# Minibinder mutants against a MalT-like TPR protein

The target is a MalT-like TPR region domain-containing protein from Nitrospirota.

Target sequence: MLSWAKARFTDDATAAIQKGAAVVLESAGQAEDSIRLYIAAGDWDNAIRLICTQAPFLMTQGREGTISTWLSLLPPVLIDKTPWLLYWEGVLNLLINKKKSESCFEKALLCSLSRLRSLVGREAILLQEAISP

Starting binder, the initial baseline: GKDKEYREAMKEIARELFLIALALLRASGSDSKEFERLFEEFLRNLENGNPKEAYKAFEELPELLKKIIRKRKQ

Structure prediction before any mutation:
């Protein structure tokens, strides 16, 4: 019990330091090192944002392998819930595995459409409640 | 209010959907004109405060894209 609690506290402090370093590195234009630290810290939102910001630039440099490496470090569940990550996975497989590429693009579109439909339905319910006697 | 927040969120997700679908159509060598028309109709209805009609324009999109992907495979 005590060693487990101590290990948890140490991991939280390490993640905070890693996130702080990632923020500084990003500000200094060291995006790739920053991404690594965001991932290590479990700061998925910032990791995803920065990966997606860098991906077009890396593609123009022919550095598809770097993007593929970053995606491999993310939890697969998170990729499946994130349309832009599914998009980049689709792009990376376009010339290698066309069936997988099209599946990734389709998943990204269906995910985005489902989220949009949910927002439209929510607004429609609010409108009905406002005008119902 | 919340109405404006929901509409802005819908616009943001719609731009996401548009860019991903356009990339798919270009990657497949498919004509994008029907998709662009549906997306413009979606935006027009959303700006006019007709979100149900906006969503209706987008309901056909998954099947349209599936058909385009299948034709490219053949």
């Amino acid at each position: 019990m005590l060693s487990w609690a101590k290990a948890r506290f140490t991991d939280d402090a390490t993640a905070a330091i890693q996130k702080g370093a990632a923020v500084v590195l990003e500000s200094a234009g060291q995006a790739e090192d920053s991404i690594r630290l965001y991932i290590a810290a479990g700061d998925w939102d910032n990791a995803i944002r920065l990966i997606c910001t860098q991906a077009p630039f890396l593609m123009t440099q022919g550095r598809e392998g770097t993007i593929s490496t970053w995606l491999s470090l993310l939890p697969p569940v998170l990729i499946d819930k994130t349309p832009w990550l599914l998009y980049w996975e689709g792009v990376l497989n376009l010339l290698i595995n066309k069936k997988k590429s099209e599946s990734c693009f389709e998943k990204a579109l269906l995910c985005s459409l489902s989220r949009l439909r949910s927002l439209v339905g929510r607004e429609a319910i609010l409108l009905q409640e406002a005008i119902s006697p | 209010g919340k109405d404006k927040e929901y509409r802005e969120a819908m616009k943001e997700i719609a731009r996401e959907l548009f860019l991903i679908a356009l990339a798919l159509l270009r990657a497949s060598g498919s004509d994008s004109k029907e998709f662009e028309r549906l997306f413009e109709e979606f935006l027009r209805n959303l700006e006019n405060g007709n979100p149900k009609e906006a969503y209706k324009a987008f309901e056909e999109l998954p099947e349209l894209l599936k058909k385009i992907i299948r034709k490219r495979k053949q």

All structures and binding outcomes here are model predictions, and none comes from an experiment.

## I20E + K52I

Ile20, in the binder's first helix, sits among target Pro83, Tyr87, Ala108 and Leu109. Binder Lys52, in the third helix, has no consistent partner. The pair is predicted to destabilize the complex severely, and the model cannot place the mutant reliably. Burying a carboxylate among nonpolar side chains is a likely cause, though K52I may contribute.

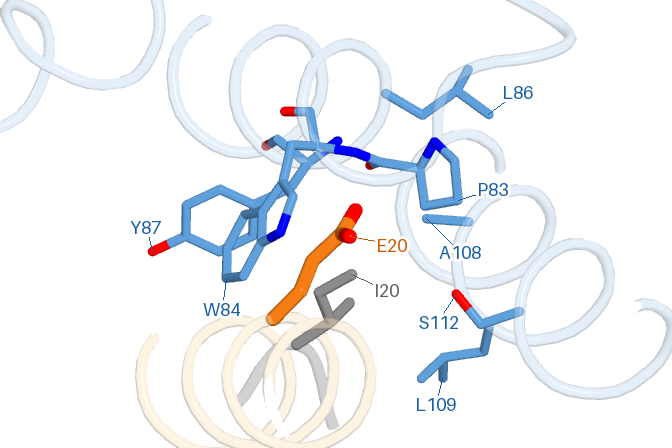
I20E overlaid on the baseline pose near target Pro83, Tyr87, Ala108 and Leu109, with the old side chain gray, the new one orange and target residues blue. These views use one predicted model apiece and draw its polar contacts as dashes; the text goes by what most predictions agree on, which may be fewer bonds.

## L19S

Binder Leu19 rests against target Trp84. With serine there, predicted binding is weaker and the pose is uncertain. A small polar side chain probably cannot cover the indole ring as leucine does.

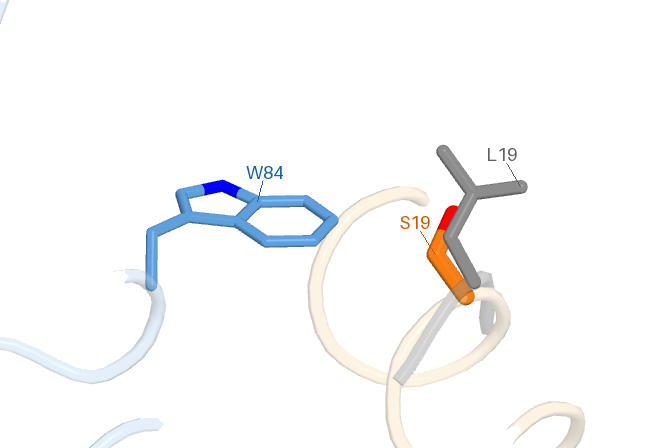
L19S beside target Trp84.

## A23V + I69L

Binder Ala23 lies against target Tyr87, while binder Ile69 makes no lasting contact. This mutant is much less likely to bind, by the model, and has no dependable pose. Branched valine may crowd the tyrosine, but its effect cannot be separated from that of I69L.

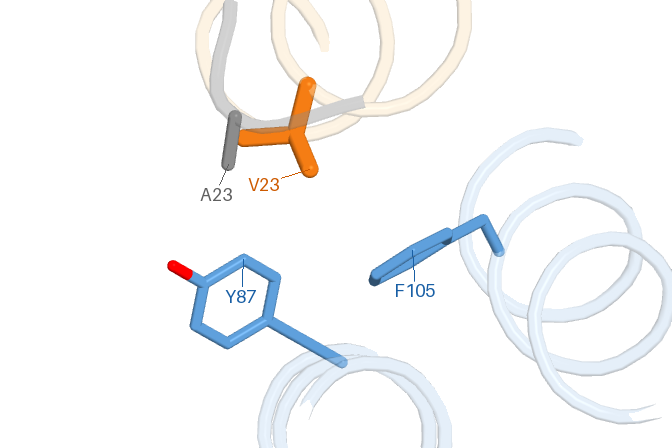
A23V near target Tyr87 and Phe105.

## E16R + I69N

Binder Glu16 touches target Pro83 and Trp84, hydrogen-bonds to Trp84 and Ser112, and forms a salt bridge with Arg115. Binder Ile69 has no regular partner. The mutant is expected to be a weaker binder, and its placement is unresolved. Arginine would put a like charge near target Arg115, while asparagine may suit the binder's third helix poorly.

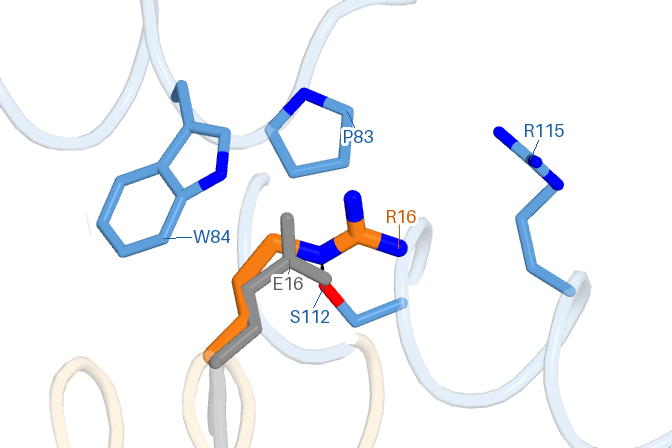
E16R near target Pro83, Trp84, Ser112 and Arg115.

## K66Y

Binder Lys66, in the third helix, has no persistent contact with the target. Tyrosine here is predicted to destabilize the complex, leaving no trustworthy pose. The contacts do not explain why.

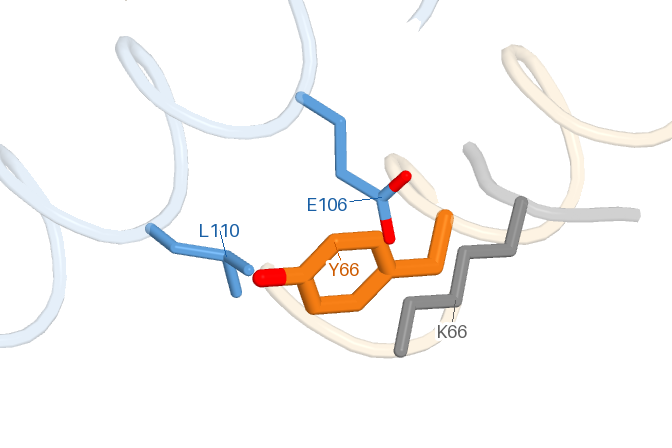
K66Y overlaid on the baseline pose near target Glu106 and Leu110.

## A21Y + A23V

Binder Ala21 grazes target Leu109, and binder Ala23 meets target Tyr87. Predicted binding is far weaker, with no settled pose. Both mutations add bulk where the first helix approaches the target, so crowding is plausible. A23V has now appeared in two large losses, though never alone.

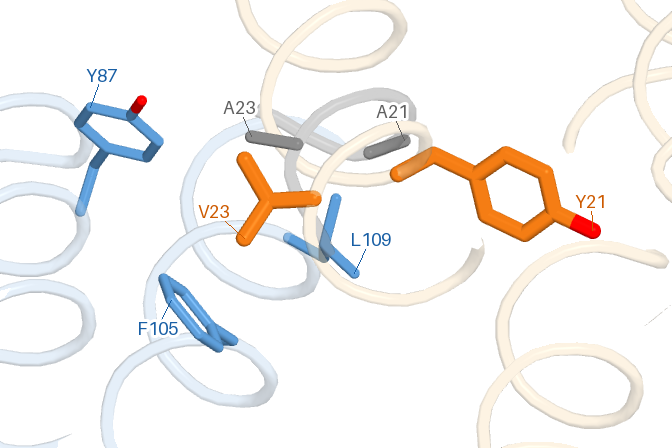
A21Y and A23V near target Tyr87, Phe105 and Leu109.

## I13S

Binder Ile13 contacts target Arg115, Leu116 and Leu119. Serine is predicted to stabilize the complex, and I13S enters the baseline.

Ser13 touches only target Leu116, and binder Arg7 loses its packing against target Glu123. However, binder Glu16 now nestles against target Ser112, and binder Leu17 gains a backbone hydrogen bond to that serine. The smaller side chain may let the helix settle closer to the target.

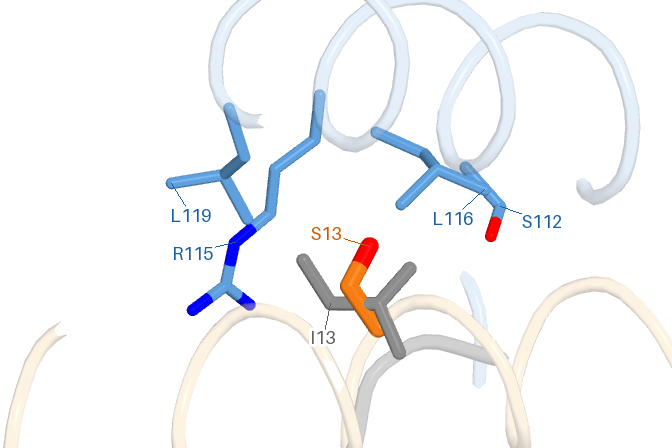
I13S near target Ser112, Arg115, Leu116 and Leu119.

## S13R + A23F

Binder Ser13 touches target Leu116, and binder Ala23 now meets both Tyr87 and Phe105 of the target. The model rates this mutant much less likely to bind and finds no convincing pose. Either large side chain could obstruct a close approach, and arginine could also repel target Arg115.

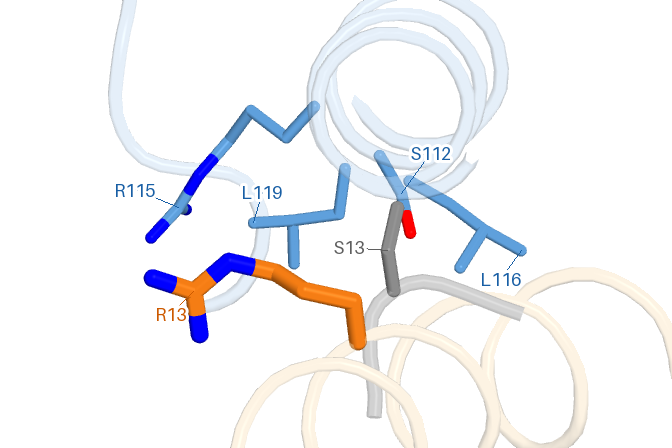
S13R near target Ser112, Arg115, Leu116 and Leu119.

## S13P + A23L

The same binder positions change, with Ser13 starting against target Leu116 and Ala23 against target Tyr87 and Phe105. A far weaker binder is expected, and its orientation is uncertain. Proline may disrupt the helix, and leucine may be too large for position 23. Either could account for the loss.

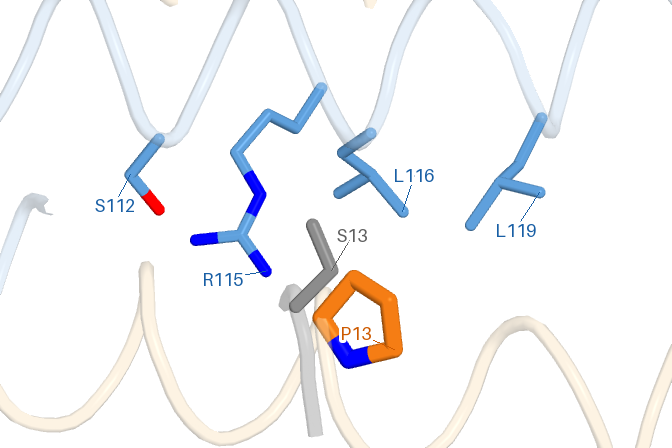
S13P near target Ser112, Arg115, Leu116 and Leu119.

## P51F

Binder Pro51, at the start of the third helix, contacts target Glu123 and Leu127. Predicted binding is essentially unchanged, and the baseline keeps proline. Phe51 only brushes target Leu127, which suggests that this edge of the interface contributes little.

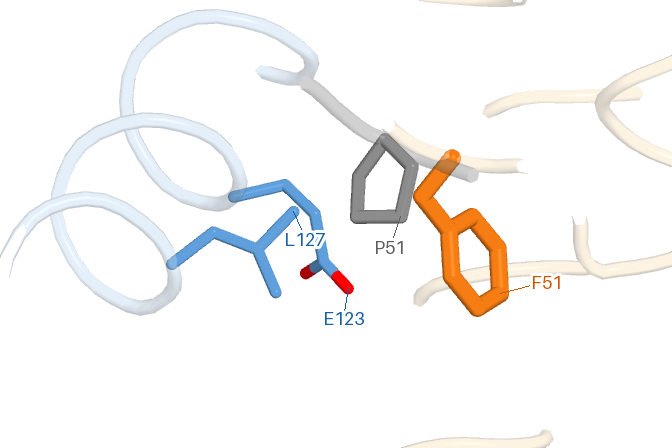
P51F near target Glu123 and Leu127.

## E16L + L24K

Binder Glu16 touches target Pro83, Trp84 and Ser112, hydrogen-bonding to the last two. Binder Leu24 lies against target Glu102 and Phe105. Together the mutations are predicted to destabilize the complex.

The pose shifts. Leu16 keeps target Pro83 and Trp84 but cannot make the hydrogen bonds, and Lys24 keeps only target Phe105. Binder Ile20 gains Phe105, while binder Leu17 loses target Ser112 and Leu113. Loosening around Ser112 may underlie the decline.

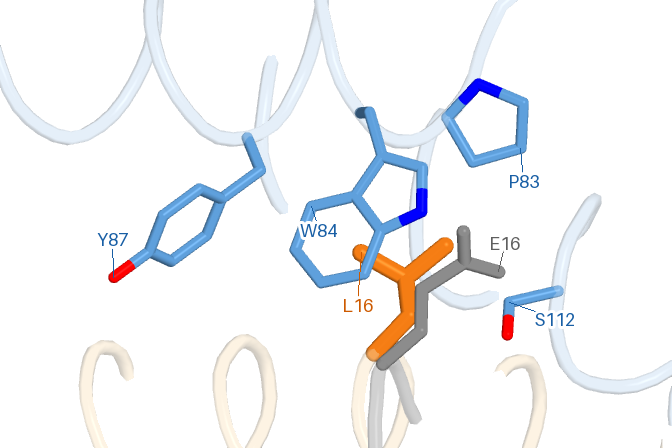
E16L near target Pro83, Trp84, Tyr87 and Ser112.

## A21M + K52I

Binder Ala21 only skims target Leu109, and binder Lys52 has no steady partner. Predicted binding is weaker for this pair.

Met21 and binder Leu24 both gain contact with target Leu109, and Ile52 reaches target Ala124, but binder Ala27 leaves target Phe105. The added nonpolar contact evidently does not pay off, and the contacts give no clear reason.

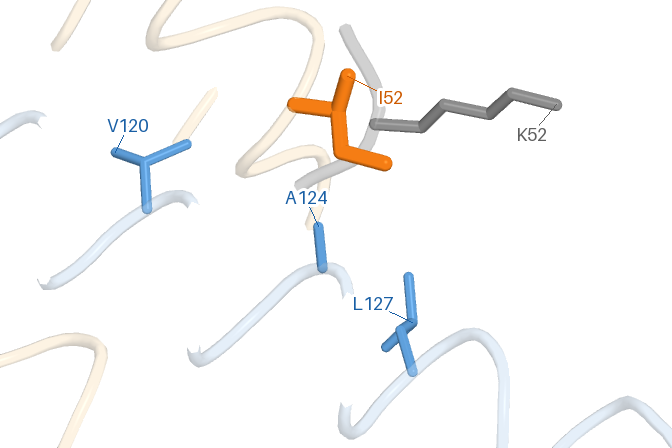
K52I near target Val120, Ala124 and Leu127.

## E16H + L19I

Binder Glu16 contacts target Pro83, Trp84 and Ser112, and binder Leu19 also leans on Trp84. By the model, the mutant is less likely to bind.

His16 retains the hydrogen bond to target Trp84 but loses Pro83 and Ser112. Ile19 touches target Trp84 and Tyr87. Binder Leu17 loses its backbone bond to target Ser112, and binder Pro51 leaves target Glu123 and Leu127. As with E16L + L24K, a poorer hold on Ser112 is a possible cause.

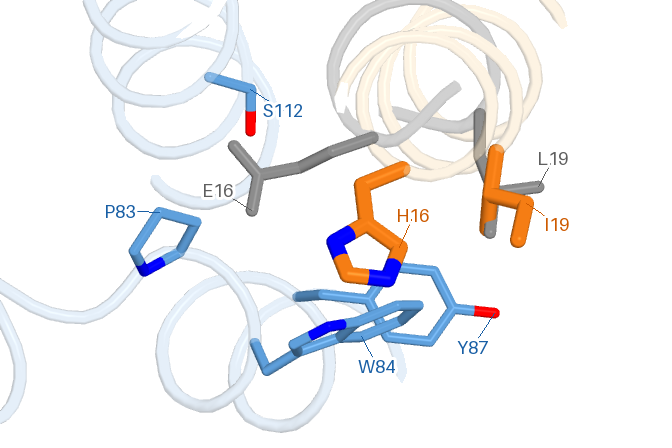
E16H and L19I near target Pro83, Trp84, Tyr87 and Ser112.

## L17T + Y55V

Binder Leu17 contacts target Leu109, Ser112 and Leu113, with a backbone hydrogen bond to Ser112. Binder Tyr55, in the third helix, rests on target Val120. Predicted binding is far stronger, and both mutations join the baseline.

Thr17 keeps the backbone bond, adds hydrogen bonds to the side chain and backbone of target Ser112, and touches target Leu113 and Leu116. Val55 meets target Glu123 and Ala124. Binder Ala21 and Phe39 gain target Leu109 and Leu116 respectively, although binder Lys66 comes near the like charge of target Arg117. Threonine seems well matched to a serine flanked by leucines, offering both a hydroxyl and a methyl group. The smaller Val55 may also improve the fit, so neither mutation earns sole credit.

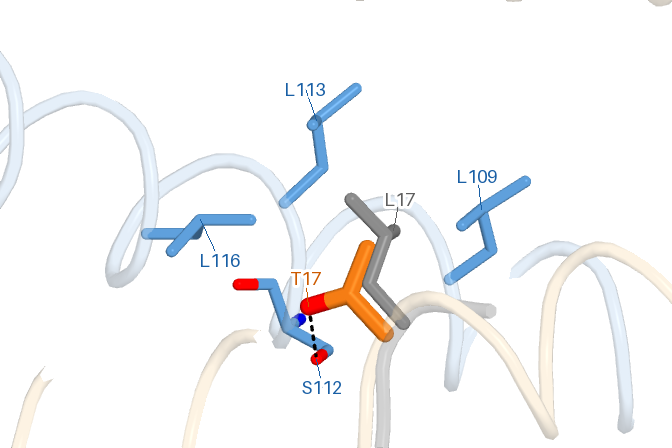
L17T near target Leu109, Ser112, Leu113 and Leu116.

## Y6G + A23S

Binder Tyr6 touches target Leu119, Arg122 and Glu123 and hydrogen-bonds to the Leu119 backbone. Binder Ala23 meets target Tyr87 and Phe105. The mutant is about as likely to bind as the baseline, by the model, and is not carried forward.

Gly6 makes no regular contact, Ser23 keeps both aromatic neighbors, and binder Glu16 loses its hydrogen bond to target Trp84. Unless the two mutations offset each other, Tyr6 appears dispensable and position 23 accepts a small polar residue.

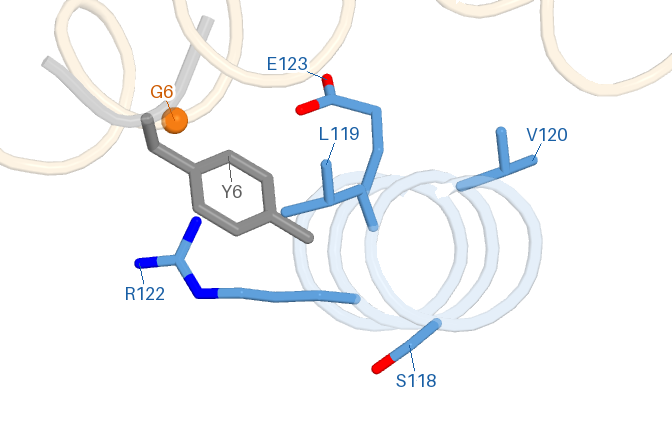
Y6G near target Leu119, Arg122 and Glu123.

## A9E + L24Y

Binder Ala9 makes a glancing contact with target Leu119, and binder Leu24 touches target Glu102, Phe105 and Glu106. The mutant is expected to be a stronger binder and becomes the baseline.

Glu9 lies along target Arg115 and Leu119 and forms a salt bridge with the arginine. Tyr24 keeps leucine's partners and adds target Leu109. Binder Thr17 gains packing against target Ser112, and binder Ser28 reaches target Glu102. The charge pair and the ring's broader coverage could each help.

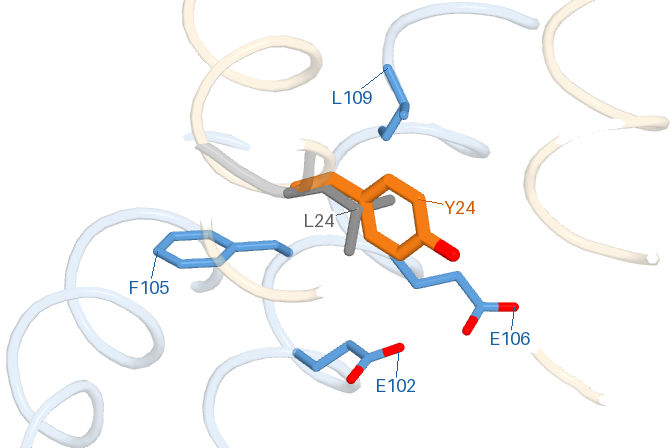
L24Y near target Glu102, Phe105, Glu106 and Leu109.

## P51F + F58H

Binder Pro51 touches target Glu123 and Leu127, while binder Phe58 spans target Leu113, Leu116, Arg117 and Val120. The pair is predicted to destabilize the complex sharply.

Phe51 keeps only target Glu123, and His58 loses both target leucines. Binder Tyr24 and Ser28 leave target Glu102, and binder Thr17 trades packing against target Ser112 for a backbone hydrogen bond. P51F alone was neutral on an earlier baseline, so the likelier cause is the smaller, more polar histidine on this hydrophobic patch.

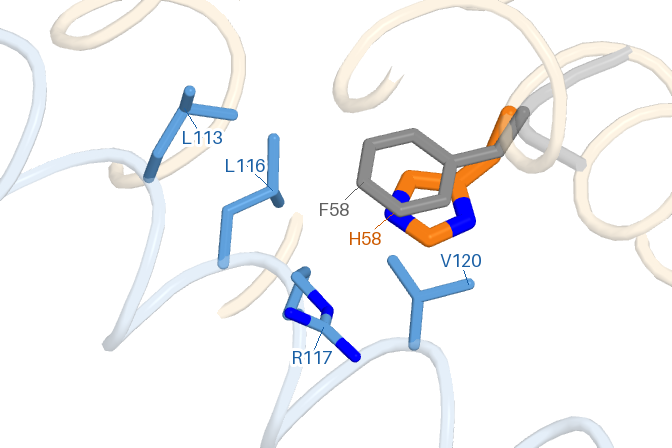
F58H near target Leu113, Leu116, Arg117 and Val120.

## A27V + P51A

Binder Ala27 touches target Phe105, and binder Pro51 meets target Glu123 and Leu127. Predicted binding holds about level, and the baseline stays.

Val27 additionally reaches target Leu94, Lys98 and Glu102, Ala51 keeps proline's partners, and binder Pro62 gains target Leu113. These extra contacts appear to add little.

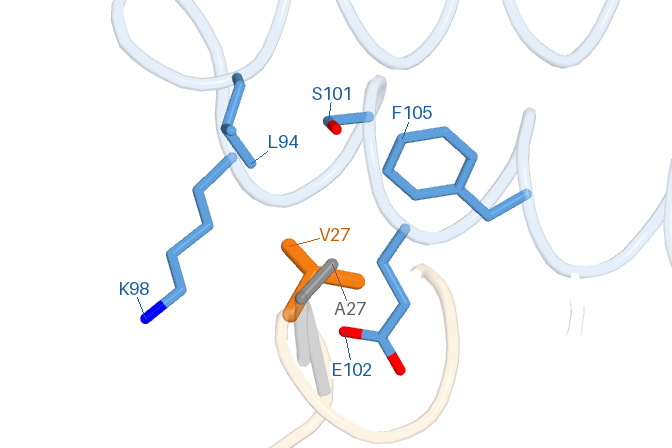
A27V near target Leu94, Lys98, Ser101, Glu102 and Phe105.

## Final design

The best design carries A9E + I13S + L17T + L24Y + Y55V. Its predicted binding is far stronger than that of the starting binder, and the model is confident in its interface.

Final sequence: GKDKEYREEMKESARETFLIALAYLRASGSDSKEFERLFEEFLRNLENGNPKEAVKAFEELPELLKKIIRKRKQ

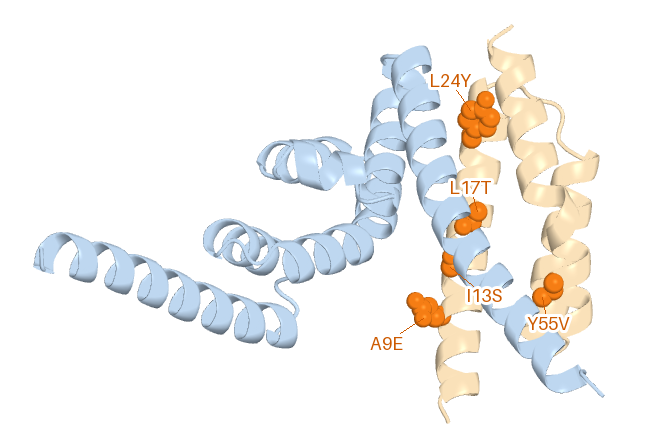
The final complex, with the target pale blue, the binder pale orange and side chains that differ from the start as orange spheres.

## What the predictions favor

The predictions favor nonpolar cover for the target's hydrophobic surface. Binder Leu19 covers target Trp84, binder Ile20 sits among target Pro83, Tyr87, Ala108 and Leu109, and binder Phe58 spans target Leu113, Leu116 and Val120. Every mutant with a polar replacement at one of these positions has weaker predicted binding, though only L19S is tested alone.

Close approaches favor small side chains: serine at binder position 13, and alanine at 21 and 23, with serine tolerated at 23. Threonine at 17 supplies hydrogen bonds to target Ser112 and is favored together with valine at 55. Glutamate at 9, paired with target Arg115, is favored together with tyrosine at 24, beside target Phe105 and Leu109. Binder Glu16, against target Trp84, is worth keeping, since every mutant replacing it fares worse, although each has a second mutation.

Binder positions 6, 27 and 51 appear tolerant. The predictions argue against burying charge at 20, adding bulk at 21 or 23, placing arginine or proline at 13, and putting tyrosine at 66, though most of these warnings rest on double mutants.